A nanobody against the zinc uptake regulation protein

The surface covered by this nanobody is a largely helical patch on the zinc uptake regulation protein of Chitinibacteraceae, where tyrosines and prolines lie among charged side chains. All structures and binding effects described here, however plausible, are computed predictions rather than measurements.

Target sequence: MNTEQFLDYAAERCREHGTRLTPIRRQVLQRVADQPGYCKAYDLLEQLRPEIASLTPPTIYRALEFLETEGLVHRLDVVNGYVACQQHDHGAQTLFLICPCCGKVAEARSEDSGYFFRKLLADNGFGEAPPHLEVKALCGACQKQGGSCAAEHSHMHPHHS

Starting binder, numbered sequentially rather than by an antibody scheme: QVQLVESGGGLVQPRGSLRLSCAASGFTFNFLLLSWYRQAPGKEREMVSTIFFGEGKINYSDSVKGRFTISRDNAKNTVYLHMNSLKPEDTAVYYCNAYNRGSDPWGQGTQVTVSS

Modelled complex:
Amino acid sequence: MNTEQFLDYAAERCREHGTRLTPIRRQVLQRVADQPGYCKAYDLLEQLRPEIASLTPPTIYRALEFLETEGLVHRLDVVNGYVACQQHDHGAQTLFLICPCCGKVAEARSEDSGYFFRKLLADNGFGEAPPHLEVKALCGACQKQGGSCAAEHSHMHPHHS
Amino acid sequence: QVQLVESGGGLVQPRGSLRLSCAASGFTFNFLLLSWYRQAPGKEREMVSTIFFGEGKINYSDSVKGRFTISRDNAKNTVYLHMNSLKPEDTAVYYCNAYNRGSDPWGQGTQVTVSS
């Protein structure tokens, strides 16, 4: 699904839920969907500020929170970032594999891993697994380049540096 | 129930300096953003500077870049706005604002007046 098709899907999904994909929400979603990896709120502010007069940081976070509630983006806590979500497989555990070097994000889904994590949690007296798991690991390309990138920086979000 | 209290405002001469403080209270609160805004008489409130806590990034409006610096002291739950090279157009009430999901409290404001 290309970005334009995804935005049309998103608008219809919002309408079905009794909400609206406002122009600002659509612009934020477009930027998240166009990224090859994850987006951060700061980067979205910088990208959209030339197009939206008086854009404030809370406006970006409010849009991201709306999109997350609609299931259109996922928040990645380990990198404080966001990715677009187009999948609705209800039976599988979703794992986000995040390269700390280049910021590449892969979405992996498996019923076997979902069963494993549910059992592991229950055996240790914990409740249900969260809707997704996040794993930082070097991607194959970065391993081939020696893997000496700074873990606190994202290389997938070039904005001015 | 986060409360924000600004302090450090006052009267200052042009090209002078001032440090504003925003002290946060509330032991169960984690901010996503903490911002300074200002409102001059007859004007709309405008953003001055913001810390993105998760990203460790700081944003400044063009009107204050190079003159103002925002910093924080996590042990005291306090954010500072260091204002240098002050101009008469910096005269305003300065407000501290925090943002977290479902909550965006404001302080009461502190007056900054730059005499001409």
């Amino acid at each position: 699904m290309n970005t334009e098709q995804f935005l049309d899907y998103a608008a219809e999904r919002c309408r079905e839920h009794g909400t609206r994909l406002t122009p600002i929400r659509r612009q934020v979603l477009q930027r998240v969907a166009d990224q090859p990896g994850y987006c951060k709120a700061y980067d979205l502010l910088e990208q959209l500020r030339p197009e939206i007069a008086s854009l404030t940081p809370p406006t970006i976070y409010r849009a991201l929170e709306f999109l997350e509630t609609e299931g259109l983006v996922h928040r990645l806590d380990v990198v404080n970032g966001y990715v677009a979500c187009q999948q609705h497989d209800h039976g599988a555990q979703t794992l986000f594999l995040i390269c700390p070097c280049c910021g590449k994000v892969a979405e992996a889904r498996s019923e076997d891993s979902g069963y494993f994590f549910r059992k592991l949690l229950a055996d240790n007296g914990f409740g249900e697994a969260p809707p997704h798991l996040e794993v930082k690991a070097l991607c194959g390309a970065c391993q081939k380049q020696g893997g000496s990138c700074a873990a606190e920086h994202s290389h997938m979000h070039p904005h001015h540096s | 129930q986060v409360q924000l209290v600004e302090s450090g405002g006052g009267l200052v001469q042009p090209r002078g300096s001032l440090r504003l403080s925003c002290a946060a209270s509330g032991f169960t609160f984690n901010f996503l953003l903490l911002s300074w805004y200002r409102q001059a008489p007859g004007k709309e409130r405008e953003m001055v500077s913001t810390i993105f806590f998760g990203e460790g990034k700081i944003n400044y409006s063009d009107s204050v870049k190079g003159r103002f610096t925002i910093s924080r002291d996590n042990a005291k739950n306090t954010v500072y706005l260091h204002m240098n090279s002050l101009k008469p157009e910096d005269t305003a009430v300065y407000y501290c604002n925090a943002y977290n999901r479902g909550s965006d409290p404001w302080g009461q404001g502190t007056q900054v007046t730059v005499s001409s």

Binder L32 and L33 in CDR1, F52 in CDR2 and Y99 in CDR3 gather around target Y61. CDR2 also covers target Y42, while CDR3 pairs with the target's charged R62, E65 and E68.

Trial 1 introduces G54Q, E55W and K57V in CDR2, and the predicted complex is far looser than the starting one. Originally, binder G54 hydrogen-bonds through its backbone to target N80, E55 bonds to target Y61 and the backbone of A41 and Y42, and K57 rests on target Y42. Tryptophan probably cannot reproduce the glutamate's bonds, and the variant has no reliable placement.

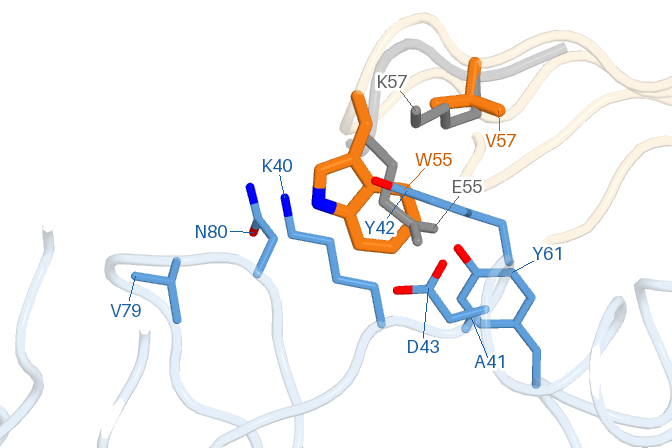
E55W and K57V near target K40, Y42 and Y61, with old side chains gray, new ones orange and target residues blue. Throughout, dashed lines are the polar contacts of just the one model drawn; the text follows the consensus of the predictions, so the two can differ.

Trial 2 brings F31Y, K57G and I58L, which I read as a large predicted loss for binding. Of these binder positions, only K57 makes substantial contact, against target Y42. Glycine removes that side chain and may slacken the loop, though the new arrangement is uncertain.

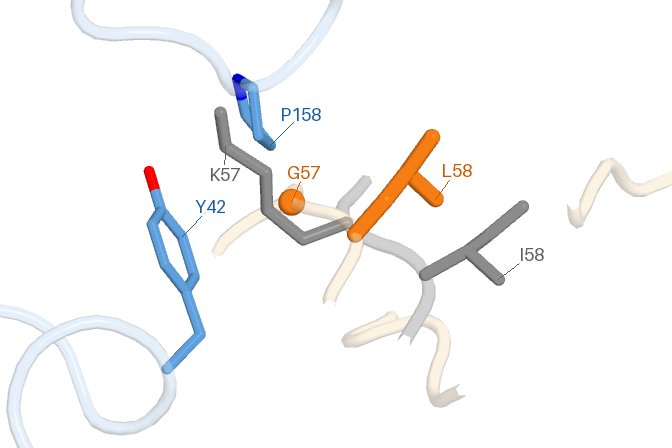
K57G and I58L with target Y42 and P158.

With L32K, G56N and D104E in place in trial 3, the target is predicted to be engaged better than by the starting design. Binder K32 keeps leucine's contact with target Y61 and adds a salt bridge to target E65, despite the like charge of target R75 nearby. Binder E104 preserves the bridge to target R62, and N56 makes no lasting contact. The added charge pair may help, but is not tested alone. All three mutations are carried forward.

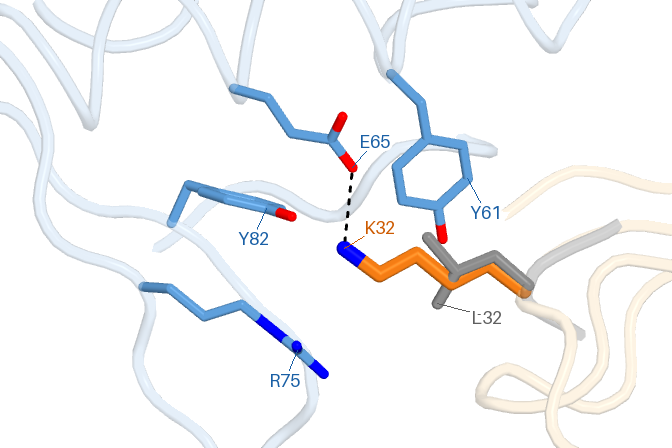
L32K among target Y61, E65, R75 and Y82.

If trial 4's K32Y, N100S and S103E were made, binding would be expected to weaken relative to the best design so far. Binder Y32 lies against target Y61 and R75, and target E65 loses its salt bridges to binder K32 and R101. Neither CDR3 mutation touches the target steadily, but indirect effects on that loop could contribute.

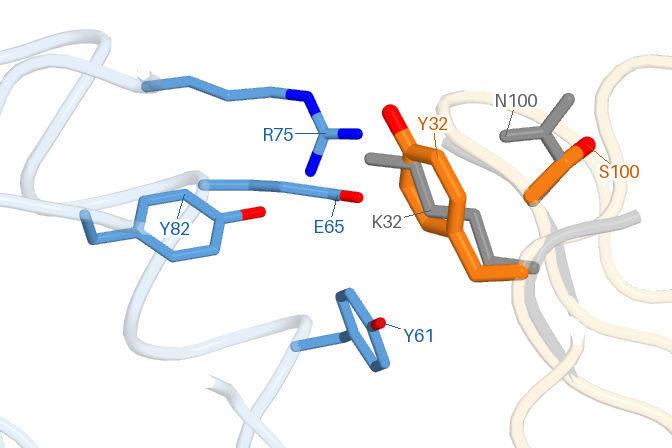
K32Y and N100S with target Y61, E65 and R75.

The complex bearing F52D, E55Q, I58V and R101S, in trial 5, is modelled as far looser than with the best design so far. Binder F52 had nestled among target A41, Y42, L45, P57 and Y61, a largely nonpolar site where aspartate is probably costly to bury. Serine also cannot keep binder R101's salt bridges to target E65 and E68. No dependable structure emerges.

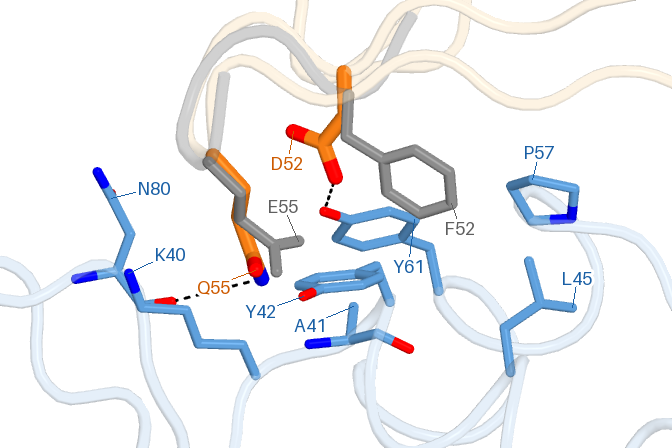
E55Q and F52D near target Y42, L45 and Y61.

Trial 6 combines K32Q, N56G, I58L and E104D, to my eye a heavy loss in predicted binding. Binder Q32 still meets target Y61 but forms no bridge to target E65, while D104 keeps its pairing with target R62. Elsewhere, binder G54 loses its bond to target N80 and binder Y99 its packing against E65, so several small losses may add up.

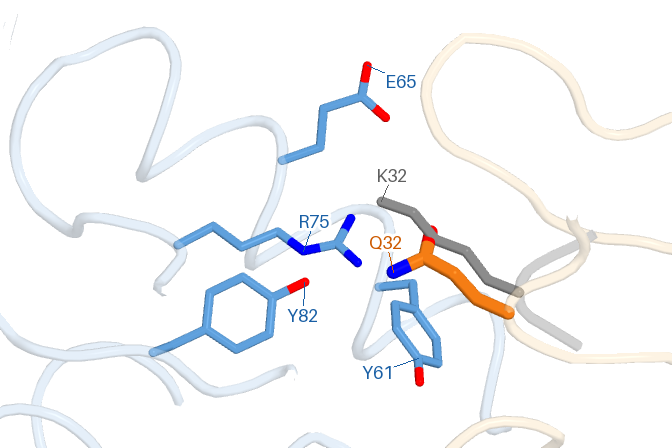
K32Q beside target Y61, E65 and R75.

With G54Y, E55F and E104D in trial 7, computed engagement is far worse than for the best design so far. Adjacent aromatic rings replace the binder residues that hydrogen-bond to target N80, Y42 and Y61. They may crowd the turn and strip its polar anchoring, although their own contacts cannot be assigned.

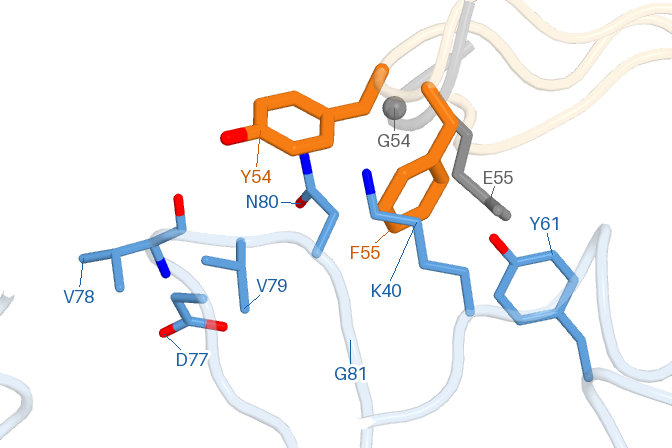
E55F and G54Y, laid onto the earlier design's pose, near target K40, Y61 and N80.

If L33G, E55R and N59K were made, as in trial 8, predicted binding would be severely compromised. Glycine gives up binder L33's cover of target P57, P58 and Y61. Positive charges also arrive where binder E55 met target K40 and binder N59 bonded to target E46 and R49. Repulsion is plausible, but the model settles on no clear orientation.

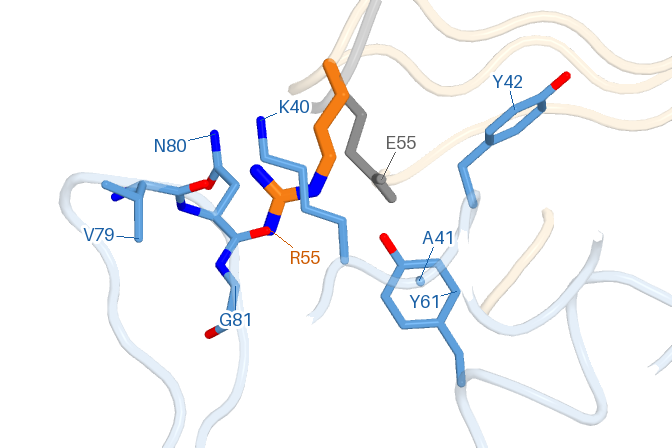
E55R, laid onto the earlier design's pose, near target K40, Y42 and Y61.

In trial 9, the binder bearing K32Q, F52V, E55W and K57M is predicted to form a much looser complex than the best design so far. Valine is probably too short to span target Y42 to Y61 as binder F52 does, and tryptophan lacks binder E55's carboxylate. The new contacts remain unresolved.

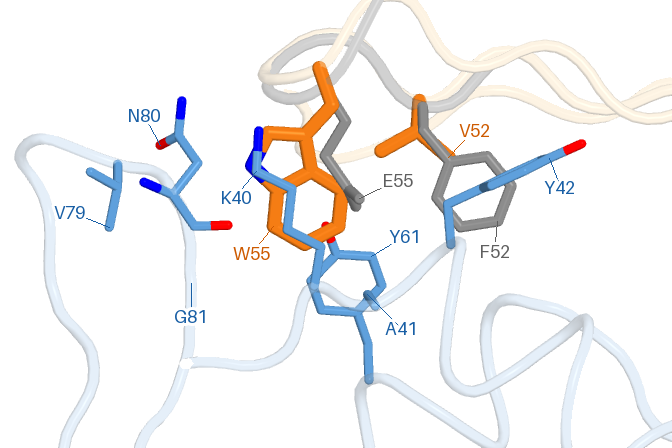
E55W and F52V, laid onto the earlier design's pose, near target A41, Y42 and Y61.

As I see it, trial 10's L33W, N59Y and E104S are a major predicted loss. Large rings may not fit where binder L33 meets the target's prolines and binder N59 bonds to target E46 and R49, while serine forfeits the salt bridge to target R62. There is no trustworthy geometry to separate these causes.

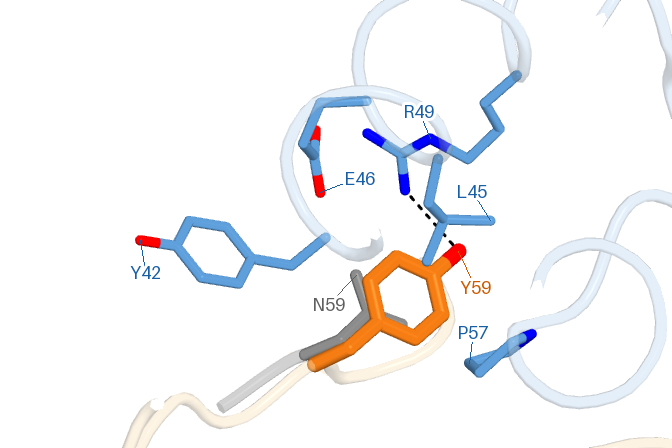
N59Y near target L45, E46 and R49.

With T50F, G54E, E55A and R101Y in trial 11, modelled engagement falls far below that of the best design so far. The binder shifts: F50 reaches target L45 as well as P57, E54 bonds to target Y61, and Y101 trades salt bridges for contacts with target E65, R75 and Y82. However, binder A55 only grazes target Y42, and N59 loses its bonds to target E46 and R49. The new packing apparently cannot repay the lost polar bonds.

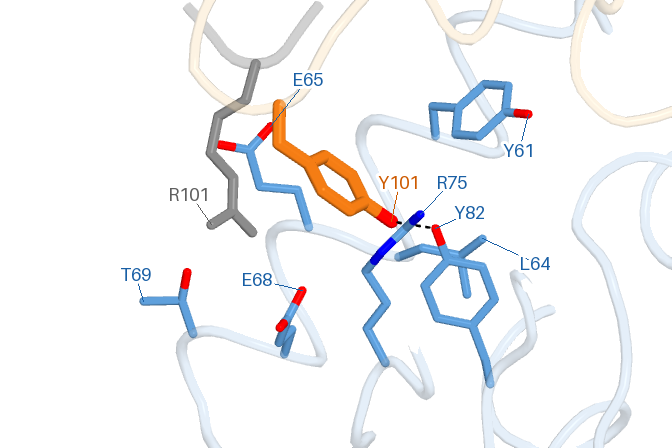
R101Y among target E65, E68, R75 and Y82.

Were trial 12's L33F, E55Y and R101H made, binding would be expected to suffer greatly. Rings replace the binder's leucine against target P57 and P58, its glutamate at the backbone of target Y42, and its arginine at target E65 and E68. Histidine, shorter and mostly neutral, probably serves those acids poorly, though no firm binding mode is found.

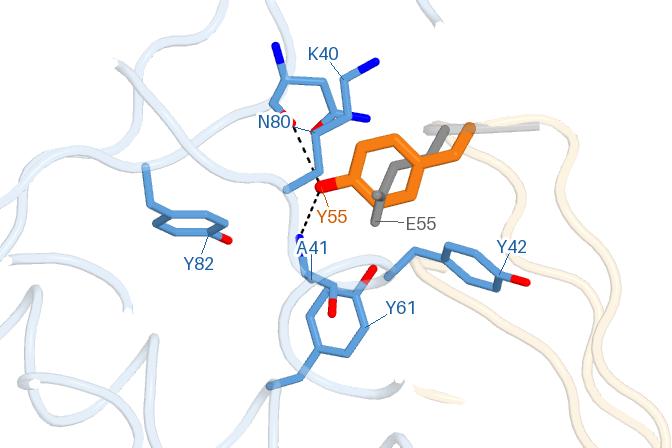
E55Y near target K40, Y42 and Y61.

The complex with L33E, T50R, F52I and Y99G, in trial 13, is computed to be far looser than with the best design so far. Binder L33 and T50 both rest on target P57, whose ring offers a charge no partner. Glycine removes binder Y99's packing across target P58, Y61, R62 and E65. The variant cannot be placed reliably, perhaps because so much central packing changes.

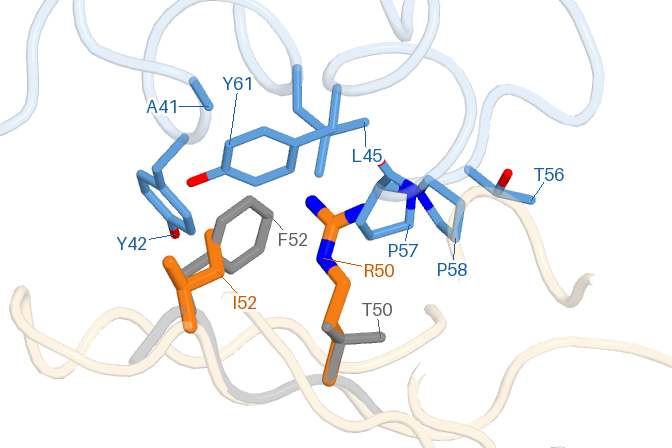
F52I and T50R, laid onto the earlier design's pose, near target L45, P57 and Y61.

Trial 14 makes G54N, K57F, N59E and Y99L, which I take as a steep loss in predicted affinity. Leucine cannot supply binder Y99's hydrogen bond to target E65, and glutamate at binder position 59 may repel target E46, formerly a bonding partner. The resulting interface is too uncertain to confirm either idea.

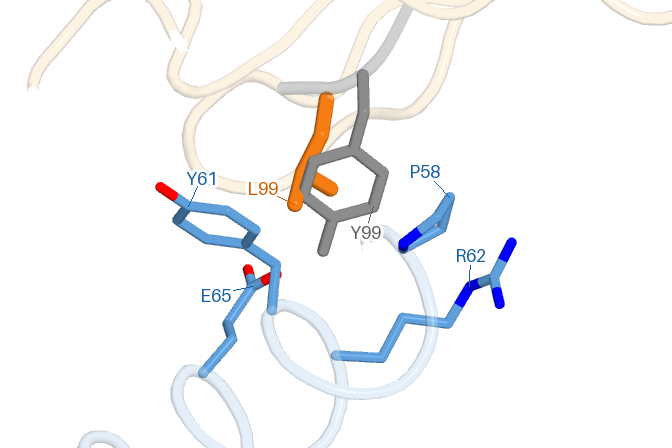
Y99L beside target P58, Y61, R62 and E65.

With L33E, N56R, Y99I and E104L in trial 15, the target is predicted to be held far less well than by the best design so far. The binder puts a charge where leucine met target P57 and P58, and gives up Y99's bond to target E65 and E104's bridge to target R62. Polarity seems mismatched, and no convincing fit appears.

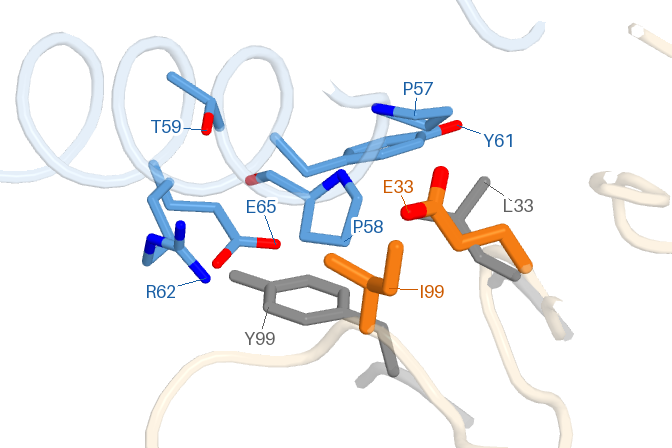
Y99I and L33E, laid onto the earlier design's pose, near target P58, Y61 and R62.

If trial 16's L33P, F52W, Y99F and R101G were made, modelled binding would be badly compromised. Proline and tryptophan may distort the fit around target P57 and Y61, while the other mutations remove the hydroxyl and the positive charge that engage target E65. Where this variant would sit is unclear.

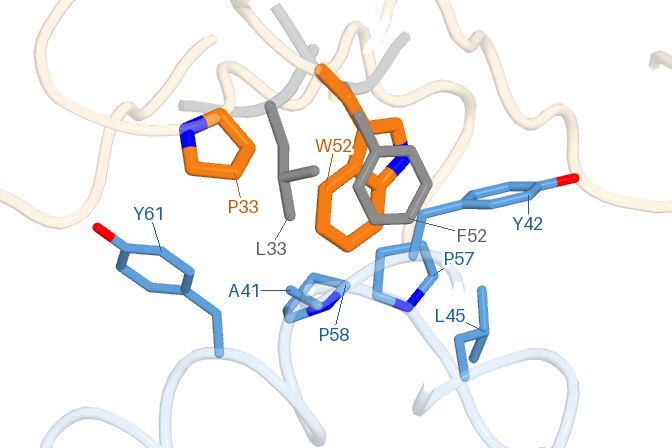
F52W and L33P near target Y42, P57 and Y61.

In trial 17, the complex bearing K32Y, F53V, I58L and G102D is predicted to be tighter than with the best design so far, and these mutations are kept. Binder Y32 lies against target Y61 and R75, replacing a like-charge encounter with packing. Yet target E65 loses its salt bridges, and binder E55 its bond to target Y61. Binder V53 and D102 make no stable contact, and L58 only brushes target Y42. Since K32Y also appears in trial 4, its companions seem to matter, in ways the contacts do not explain.

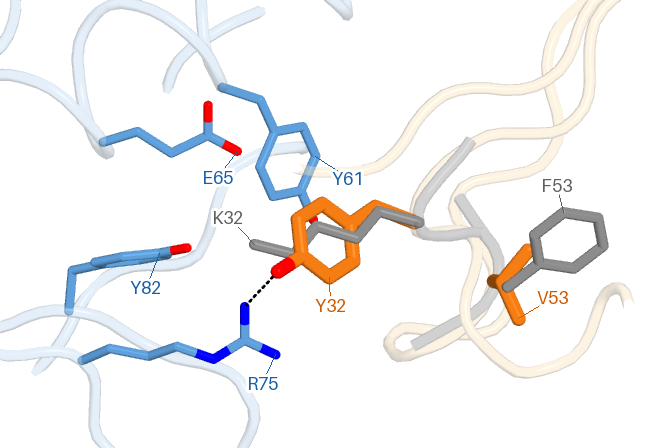
K32Y and F53V with target Y61, E65, R75 and Y82.

The trial 17 design is the best overall, predicted to bind far better than the start, with moderate confidence in its interface. It carries L32Y, F53V, G56N, I58L, G102D and D104E.

Final sequence: QVQLVESGGGLVQPRGSLRLSCAASGFTFNFYLLSWYRQAPGKEREMVSTIFVGENKLNYSDSVKGRFTISRDNAKNTVYLHMNSLKPEDTAVYYCNAYNRDSEPWGQGTQVTVSS

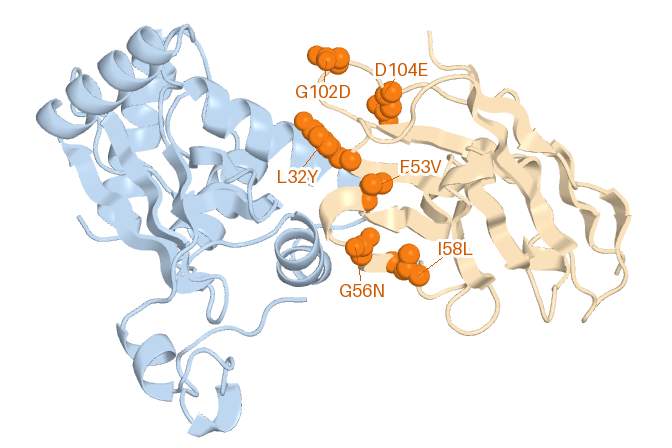
The whole final complex, with the target pale blue, the binder pale orange and side chains that differ from the start as orange spheres.

For this target, the predictions favor an uncharged, closely fitted center: binder L33, T50, F52 and Y99 over target P57, P58 and Y61. In CDR2 they favor glycine at 54 beside target N80, glutamate at 55 and lysine at 57 against target Y42, and asparagine at 59 bonding to target E46 and R49. In CDR3 they favor arginine at 101 near target E65 and E68, and an acid at 104 facing target R62. Binder position 32 can cover target Y61 with lysine or tyrosine, depending on context. Because every mutation comes in company, these preferences are inferences, but they argue against charging or hollowing out the center, replacing binder E55, or crowding the polar contacts with large rings.